The target is peptide methionine sulfoxide reductase MsrA from the Bacteroidota/Chlorobiota group.

Target sequence: MKRFFFLFITLCLVSCFGQEKKKNIVTPNKMNTELEHFTIGGGCFWCVQPCFKLLKGVVSVTSGYSGGHTEHPTYKEVCTGDTGHAEVVDITFNPKEISLEKLMEVFLFLHDPTQLNRQGNDIGTQYRSIVFYRNEEQKRIIEKSLKSSEDQQQWPGEYVTQVVKFEKFWPAEDYHQDYYKANPNQPYCSAVTGPKIHKFIKHFDKLGWLSSTEL

Starting minibinder: QLTPDQEERLDEIHHQLMGFIGGYTLEEPEEEAELYITPSKPEVQRQAMRQLLRQLRELRREVAASQ

This is the structural model for those sequences.
Amino acid sequence: MKRFFFLFITLCLVSCFGQEKKKNIVTPNKMNTELEHFTIGGGCFWCVQPCFKLLKGVVSVTSGYSGGHTEHPTYKEVCTGDTGHAEVVDITFNPKEISLEKLMEVFLFLHDPTQLNRQGNDIGTQYRSIVFYRNEEQKRIIEKSLKSSEDQQQWPGEYVTQVVKFEKFWPAEDYHQDYYKANPNQPYCSAVTGPKIHKFIKHFDKLGWLSSTEL
Amino acid sequence: QLTPDQEERLDEIHHQLMGFIGGYTLEEPEEEAELYITPSKPEVQRQAMRQLLRQLRELRREVAASQ
């Protein structure tokens, strides 16, 4: 790391206030790649989680609930429509390997952002289109991506995606995690989830964005 | 009345049924449809629904047998 070369001259003056070694040390191997988090909802999270897990630069994807007012929600409670929570995935990613703009492109490919409080046949506020921002830069990128997609009418109609400040993510029950991988032959997975994943792989493998084509 | 495992199975069946009973039935998808939301043909969806109803009946029988 070149930190001490130019700091060397000023740091003789700055060492009085620059003894911050414990906090921000130090080298070309200082991780420039602090991981970021991104939380989105776009229908049944059984369909969304596996797709994001296949992307290069995505470290983890956890299915869960967010955007509501109750704490420690269960699947059963969320399904009442009274909690305000949506089905979401929480994505941990390396911004040096995949940009938030690319994650937004995937999000807008995976679901129809014009469907108010549903996604296809999944009817309910828990299946709504929703994106959470953690800072103003994420908000700017999200809003720009949504506006560009809507202006191009990638999906015909008015976009109804909620853009909200992130507050809390609640992991879903363990059996929801990696559900398609564990249960590919369950009726919903065969009829809905599998075909969605296949179309995703076909599109993004051609772009070279996938770390794997198998879950 | 339900065991924890039976509650989980009921929730799994319910989660799957939500994908078919919303009153919005997708048209038979074109083979080359580009939009992600049209995953399968109507007959495949109807077969999935029949299988889920079978699973629900099996769970009901298990609950009844444990009474």

All structures and effects on binding are computed rather than measured, with each outcome reflecting how a structure prediction model rates the interface.

## Candidate 1

Against the starting design, E8L/D11L/Y36K is predicted to bind far more weakly. Originally, binder Glu8 rests on target Tyr175, and binder Asp11 on target Tyr75 and Lys76. Binder Tyr36, in helix 2, lies against target Phe109, Leu110, Lys196 and Lys199, where a lysine may meet charge repulsion. The candidate cannot be placed reliably, so its new contacts are unknown.

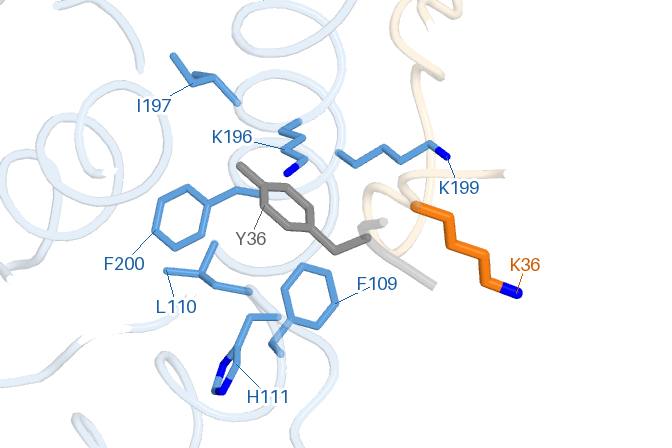
Y36K overlaid on the starting pose, with the old side chain gray, the new one orange and target residues, including Phe109, Lys196 and Lys199, blue. Each close-up shows one of several predicted models, with close polar atoms joined by dashes; the description keeps to bonds found in a majority of the models.

## Candidate 2

Consider F20L/E34N/I37R, which is expected to worsen binding greatly. In the start, binder Phe20 in helix 1 meets target Tyr188, Ala191 and Val192, binder Glu34 grazes target Phe109, and binder loop residue Ile37 contacts target Asp112 and Trp155. No dependable complex emerges, but reduced hydrophobic packing at binder position 20 or 37 is a plausible cost.

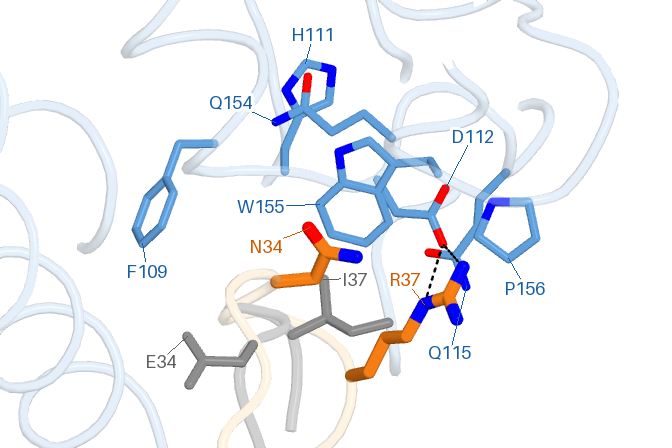
I37R and E34N near target Phe109, Asp112 and Trp155.

## Candidate 3

With E8D/Q51I on the binder, predicted affinity falls sharply. The binding geometry is uncertain. Aspartate may fall short of target Tyr175, which binder Glu8 reaches, while branched isoleucine may fit poorly where binder Gln51 in helix 3 meets target Pro187.

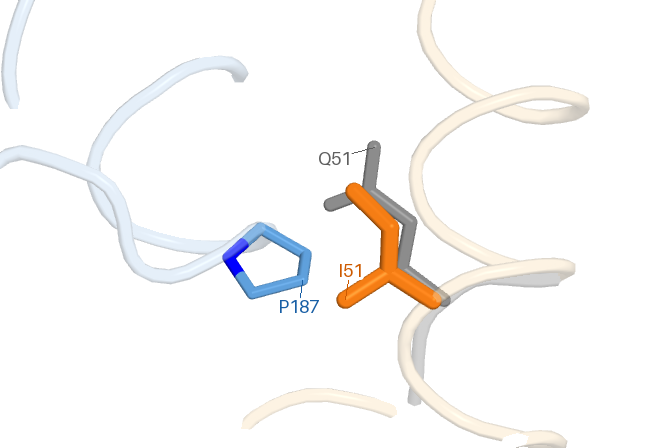
Q51I beside target Pro187.

## Candidate 4

Compared with the current lead, still the starting design, E7H/H15Y/G22K is modelled as binding much more weakly. Binder Glu7 originally forms a salt bridge with target Lys76, and binder Gly22 skims target Asn121 and Ile123. Binder His15 sits among target Phe45, Trp46, Tyr75 and His176 and hydrogen-bonds to target Glu87. Losing the charge pair or crowding this pocket could matter, although no reliable placement supports either idea.

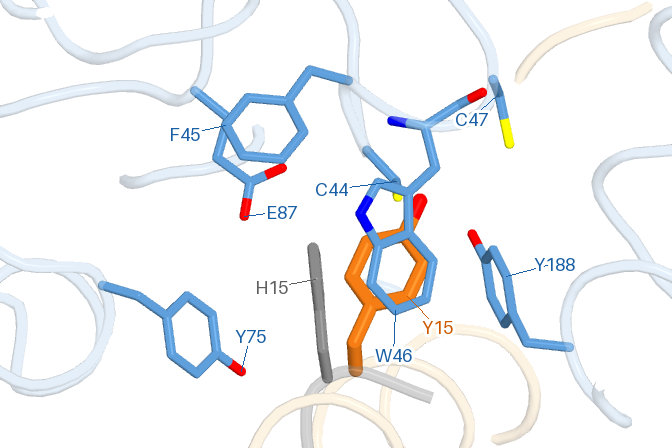
H15Y overlaid on the starting pose, among target Phe45, Trp46, Tyr75 and Glu87.

## Candidate 5

L26P/S40D/L52I is expected to impair binding severely. In the current lead, binder Leu26 brushes target Asn121, binder loop residue Ser40 hydrogen-bonds to the backbone of target Ala191, and binder Leu52 rests on target Pro187. The new contacts are unresolved, but proline could distort its loop, and aspartate cannot donate a hydrogen bond as serine can.

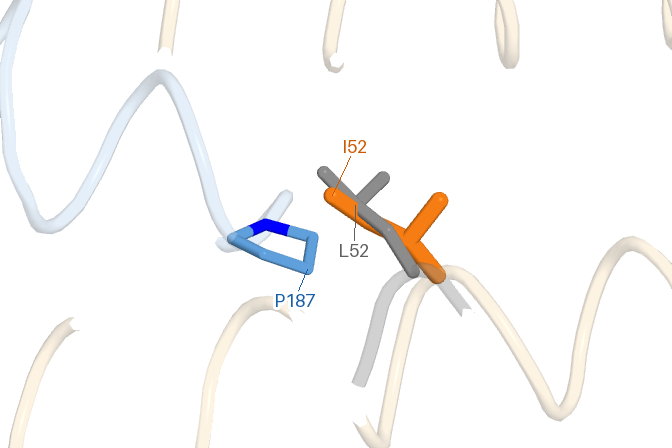
L52I beside target Pro187.

## Candidate 6

With L26V/L35V/I37A, computed affinity decreases relative to the current lead. Binder Val26 loses the marginal contact with target Asn121, and binder Val35 only grazes target Trp155, against which leucine packed. Binder Ala37 gives up packing on target Asp112 and Trp155 for glancing contacts. The shorter side chains probably cover less of the target's surface.

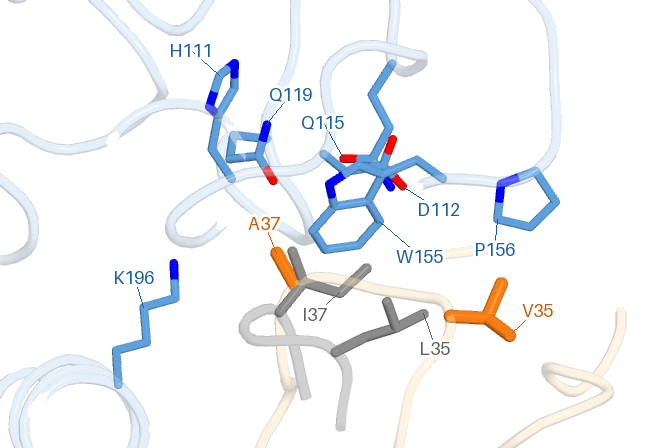
I37A and L35V near target Asp112, Gln119, Trp155 and Lys196.

## Candidate 7

Against the current lead, E12I/G22A/L52H is predicted to bind far more weakly. Beforehand, binder Glu12 contacts target Tyr179, binder Gly22 lies near target Asn121, and binder Leu52 meets target Pro187. With no trustworthy model of the complex, a strained loop at position 22 and poorer packing by either helix all remain possible.

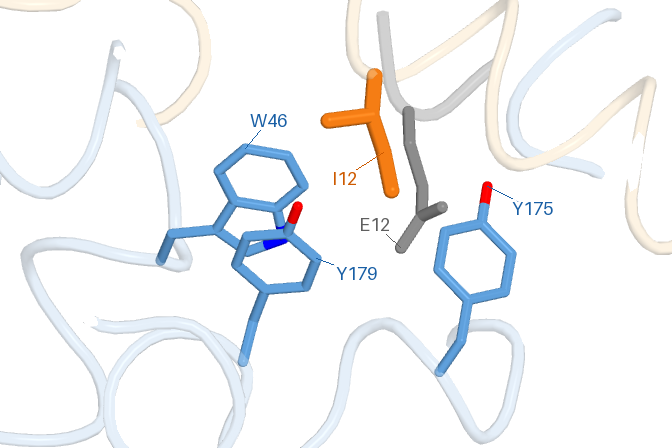
E12I overlaid on the starting pose, near target Trp46, Tyr175 and Tyr179.

## Candidate 8

Consider D11G/E12D, which greatly worsens modelled binding. Glycine removes the side chain that meets target Tyr75 and Lys76, and aspartate shortens the one that reaches target Tyr179. Both are also poorer helix formers and may loosen helix 1, though the bound arrangement is undetermined.

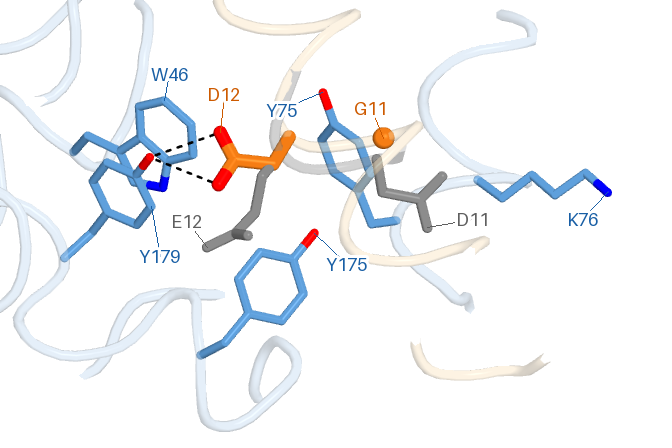
E12D and D11G near target Tyr75, Lys76 and Tyr179.

## Candidate 9

With E7D/E8Q/M18Q in helix 1, predicted affinity increases. Binder Asp7 keeps the salt bridge to target Lys76, and binder Gln8 still rests on target Tyr175. Binder Gln18, like methionine, only skims target Asn121, Asp122, Ile123 and Tyr127. These unchanged contacts do not explain the gain. The candidate becomes the current lead.

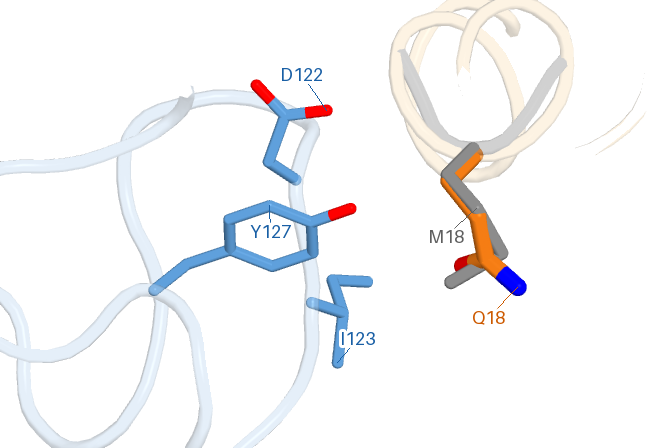
M18Q near target Asp122, Ile123 and Tyr127.

## Candidate 10

Compared with the current lead, H15F/K41L is predicted to bind more tightly. Binder Phe15 retains the contacts of histidine with target Cys44, Trp46 and Tyr75, trades the hydrogen bond to target Glu87 for packing, and also reaches target Phe45 and His176. A nonpolar ring plausibly suits this aromatic pocket, but its effect is not isolated, even though binder loop position 41 makes no stable contact before or after.

Elsewhere, binder Gln18 gains a hydrogen bond to target Tyr75, while binder Ser40 and Gln55 lose theirs to target Ala191 and Gln186. Both mutations carry forward.

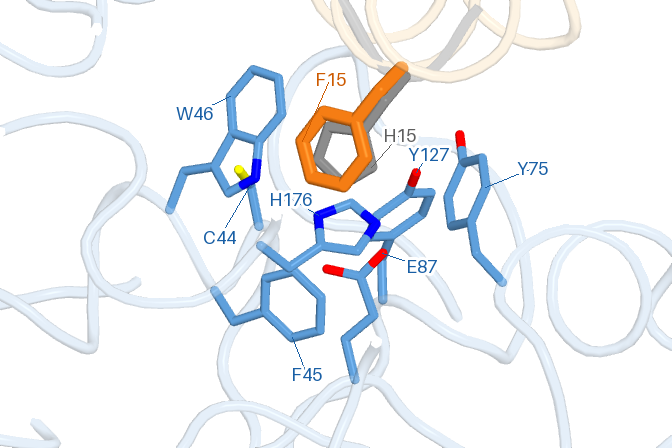
H15F among target Cys44, Phe45, Trp46, Tyr75, Glu87 and His176.

## Candidate 11

E12A/F20W/Q51H is expected to weaken binding greatly. In the current lead, binder Glu12 lies against target Tyr175 and hydrogen-bonds to target Tyr179, a bond the alanine side chain cannot make. Tryptophan may be too bulky for the target Tyr188, Ala191 and Val192 patch, and histidine may disturb packing on target Pro187. The candidate has no credible placement to distinguish these causes.

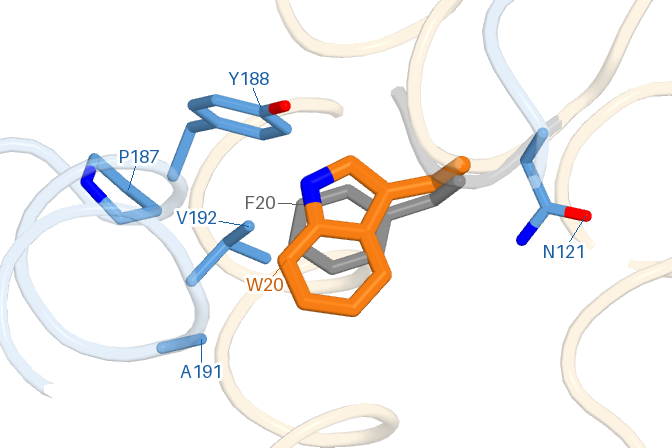
F20W overlaid on the current lead's pose, near target Tyr188, Ala191 and Val192.

## Candidate 12

With Q8I/G22I, computed affinity drops steeply. Binder Gln8 previously meets target Tyr175, and binder Gly22 lightly touches target Asn121 and Ile123. The new geometry is uncertain, but isoleucine may fit poorly in helix 1 or restrict a loop that relies on the flexibility of glycine.

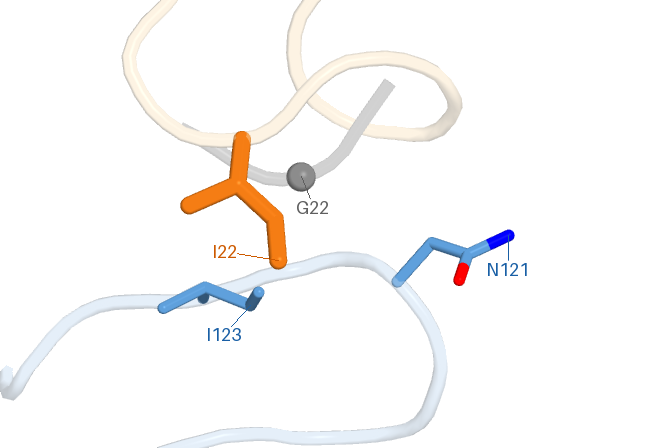
G22I overlaid on the current lead's pose, near target Asn121 and Ile123.

## Candidate 13

Against the current lead, D7G/G19Q is modelled as binding far more weakly. Glycine removes the carboxylate that pairs with target Lys76. Glutamine adds bulk where binder Gly19 brings helix 1 close to target Asn121, Asp122 and Tyr188. Either could be costly, and no reliable complex is obtained.

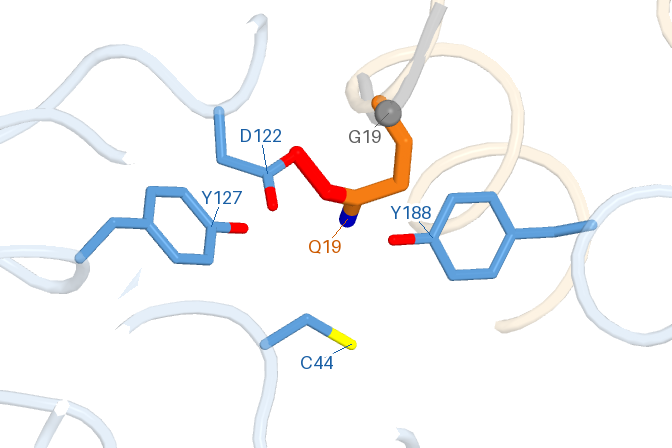
G19Q near target Cys44, Asp122, Tyr127 and Tyr188.

## Candidate 14

Consider Q16R/Q55R, which severely worsens predicted binding. In the current lead, binder Gln16 lies against target Trp46 and Tyr188 and hydrogen-bonds to target Gln186 and the Tyr188 backbone. Binder Gln55 merely brushes target Gln186 and Pro187. Long, charged arginine may be unable to replace the closely fitted amide at position 16, although its contacts cannot be assigned.

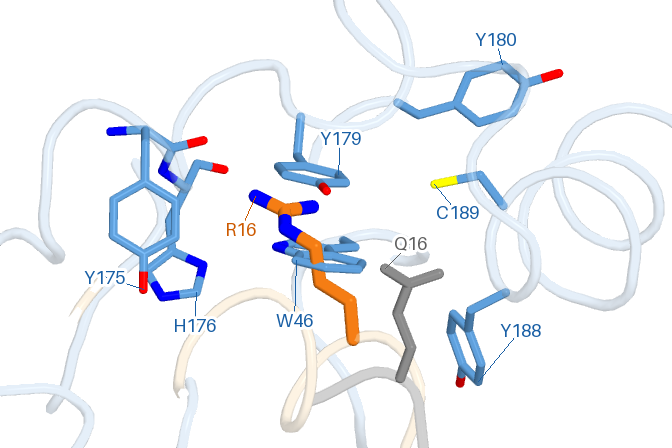
Q16R among target Trp46, His176, Tyr179 and Tyr188.

## Candidate 15

With L2M/D5E/Q45Y, predicted affinity rises above that of the current lead. Binder positions 2 and 5 make no lasting target contact in either design. In helix 3, binder Gln45 only grazes target Asn121, whereas Tyr45 lies against target Ala191 and Val192. Its ring probably extends the hydrophobic contact made by binder Phe20, though it is not tested alone. Binder His14 also gains a hydrogen bond to target Tyr75 as binder Gln18 loses its own. All three mutations carry forward.

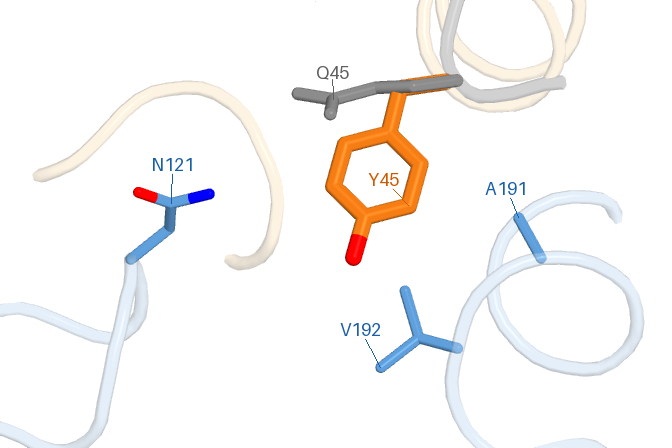
Q45Y near target Asn121, Ala191 and Val192.

## Candidate 16

Compared with the current lead, Q8R/F15H/Q18R is predicted to bind more weakly. Binder Arg8 still meets target Tyr175, and binder Arg18 exchanges a hydrogen bond to target Tyr127 for one to the target Ile123 backbone. Binder His15 hydrogen-bonds to target Tyr75 and Tyr127 but loses packing on target Phe45, Glu87 and His176. Binder His14 also loses its bond to target Tyr75 and its contact with target Cys79. Together with candidate 10, this suggests that the pocket prefers phenylalanine, although neither comparison isolates it.

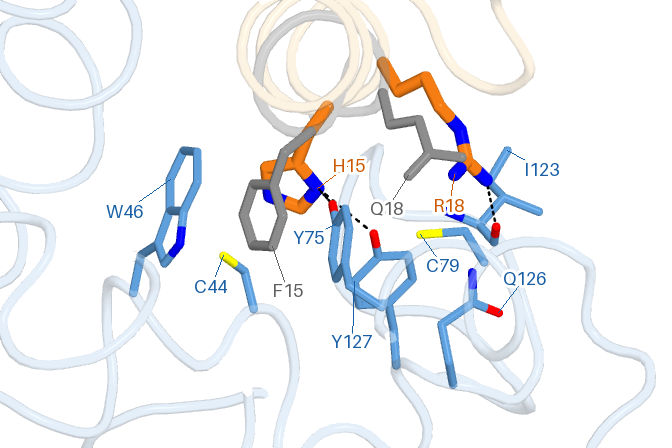
F15H and Q18R near target Trp46, Tyr75, Ile123 and Tyr127.

## Final design

Candidate 15 is the best overall and is predicted to bind far better than the start. It carries L2M/D5E/E7D/E8Q/H15F/M18Q/K41L/Q45Y.

Final sequence: QMTPEQDQRLDEIHFQLQGFIGGYTLEEPEEEAELYITPSLPEVYRQAMRQLLRQLRELRREVAASQ

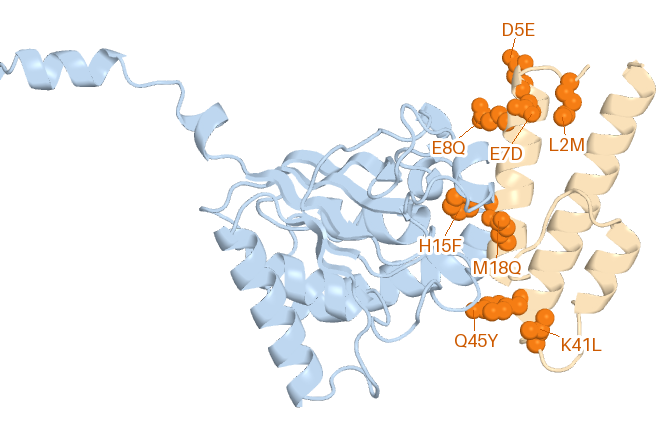
The final complex, with the target pale blue, the binder pale orange and side chains that differ from the start as orange spheres.

## What the predictions favor

The predictions favor an interface carried mainly by binder helix 1. At its center, Phe15 fills the target's aromatic pocket around Phe45, Trp46 and Tyr75, and binder Gln16 supplies an amide for target Gln186 and Tyr188. Acidic binder residues 7 and 11 pair with target Lys76, while binder Gln8, Glu12, His14 and Gln18 offer polar side chains to target Tyr175, Tyr179, Tyr75 and Tyr127, respectively. Binder Phe20 and Tyr45 cover target Ala191 and Val192 with aromatic rings, and binder Ala48, Gln51 and Leu52 in helix 3 rest on target Pro187.

Because mutations always come in groups, the cautions are inferences. The predictions favor keeping glycine at binder positions 19 and 22 and phenylalanine at 20. They argue against removing the acids at 7, 11 and 12, placing arginine at 16, trimming the hydrophobic residues at 35 and 37, or disturbing the packing at 51 and 52.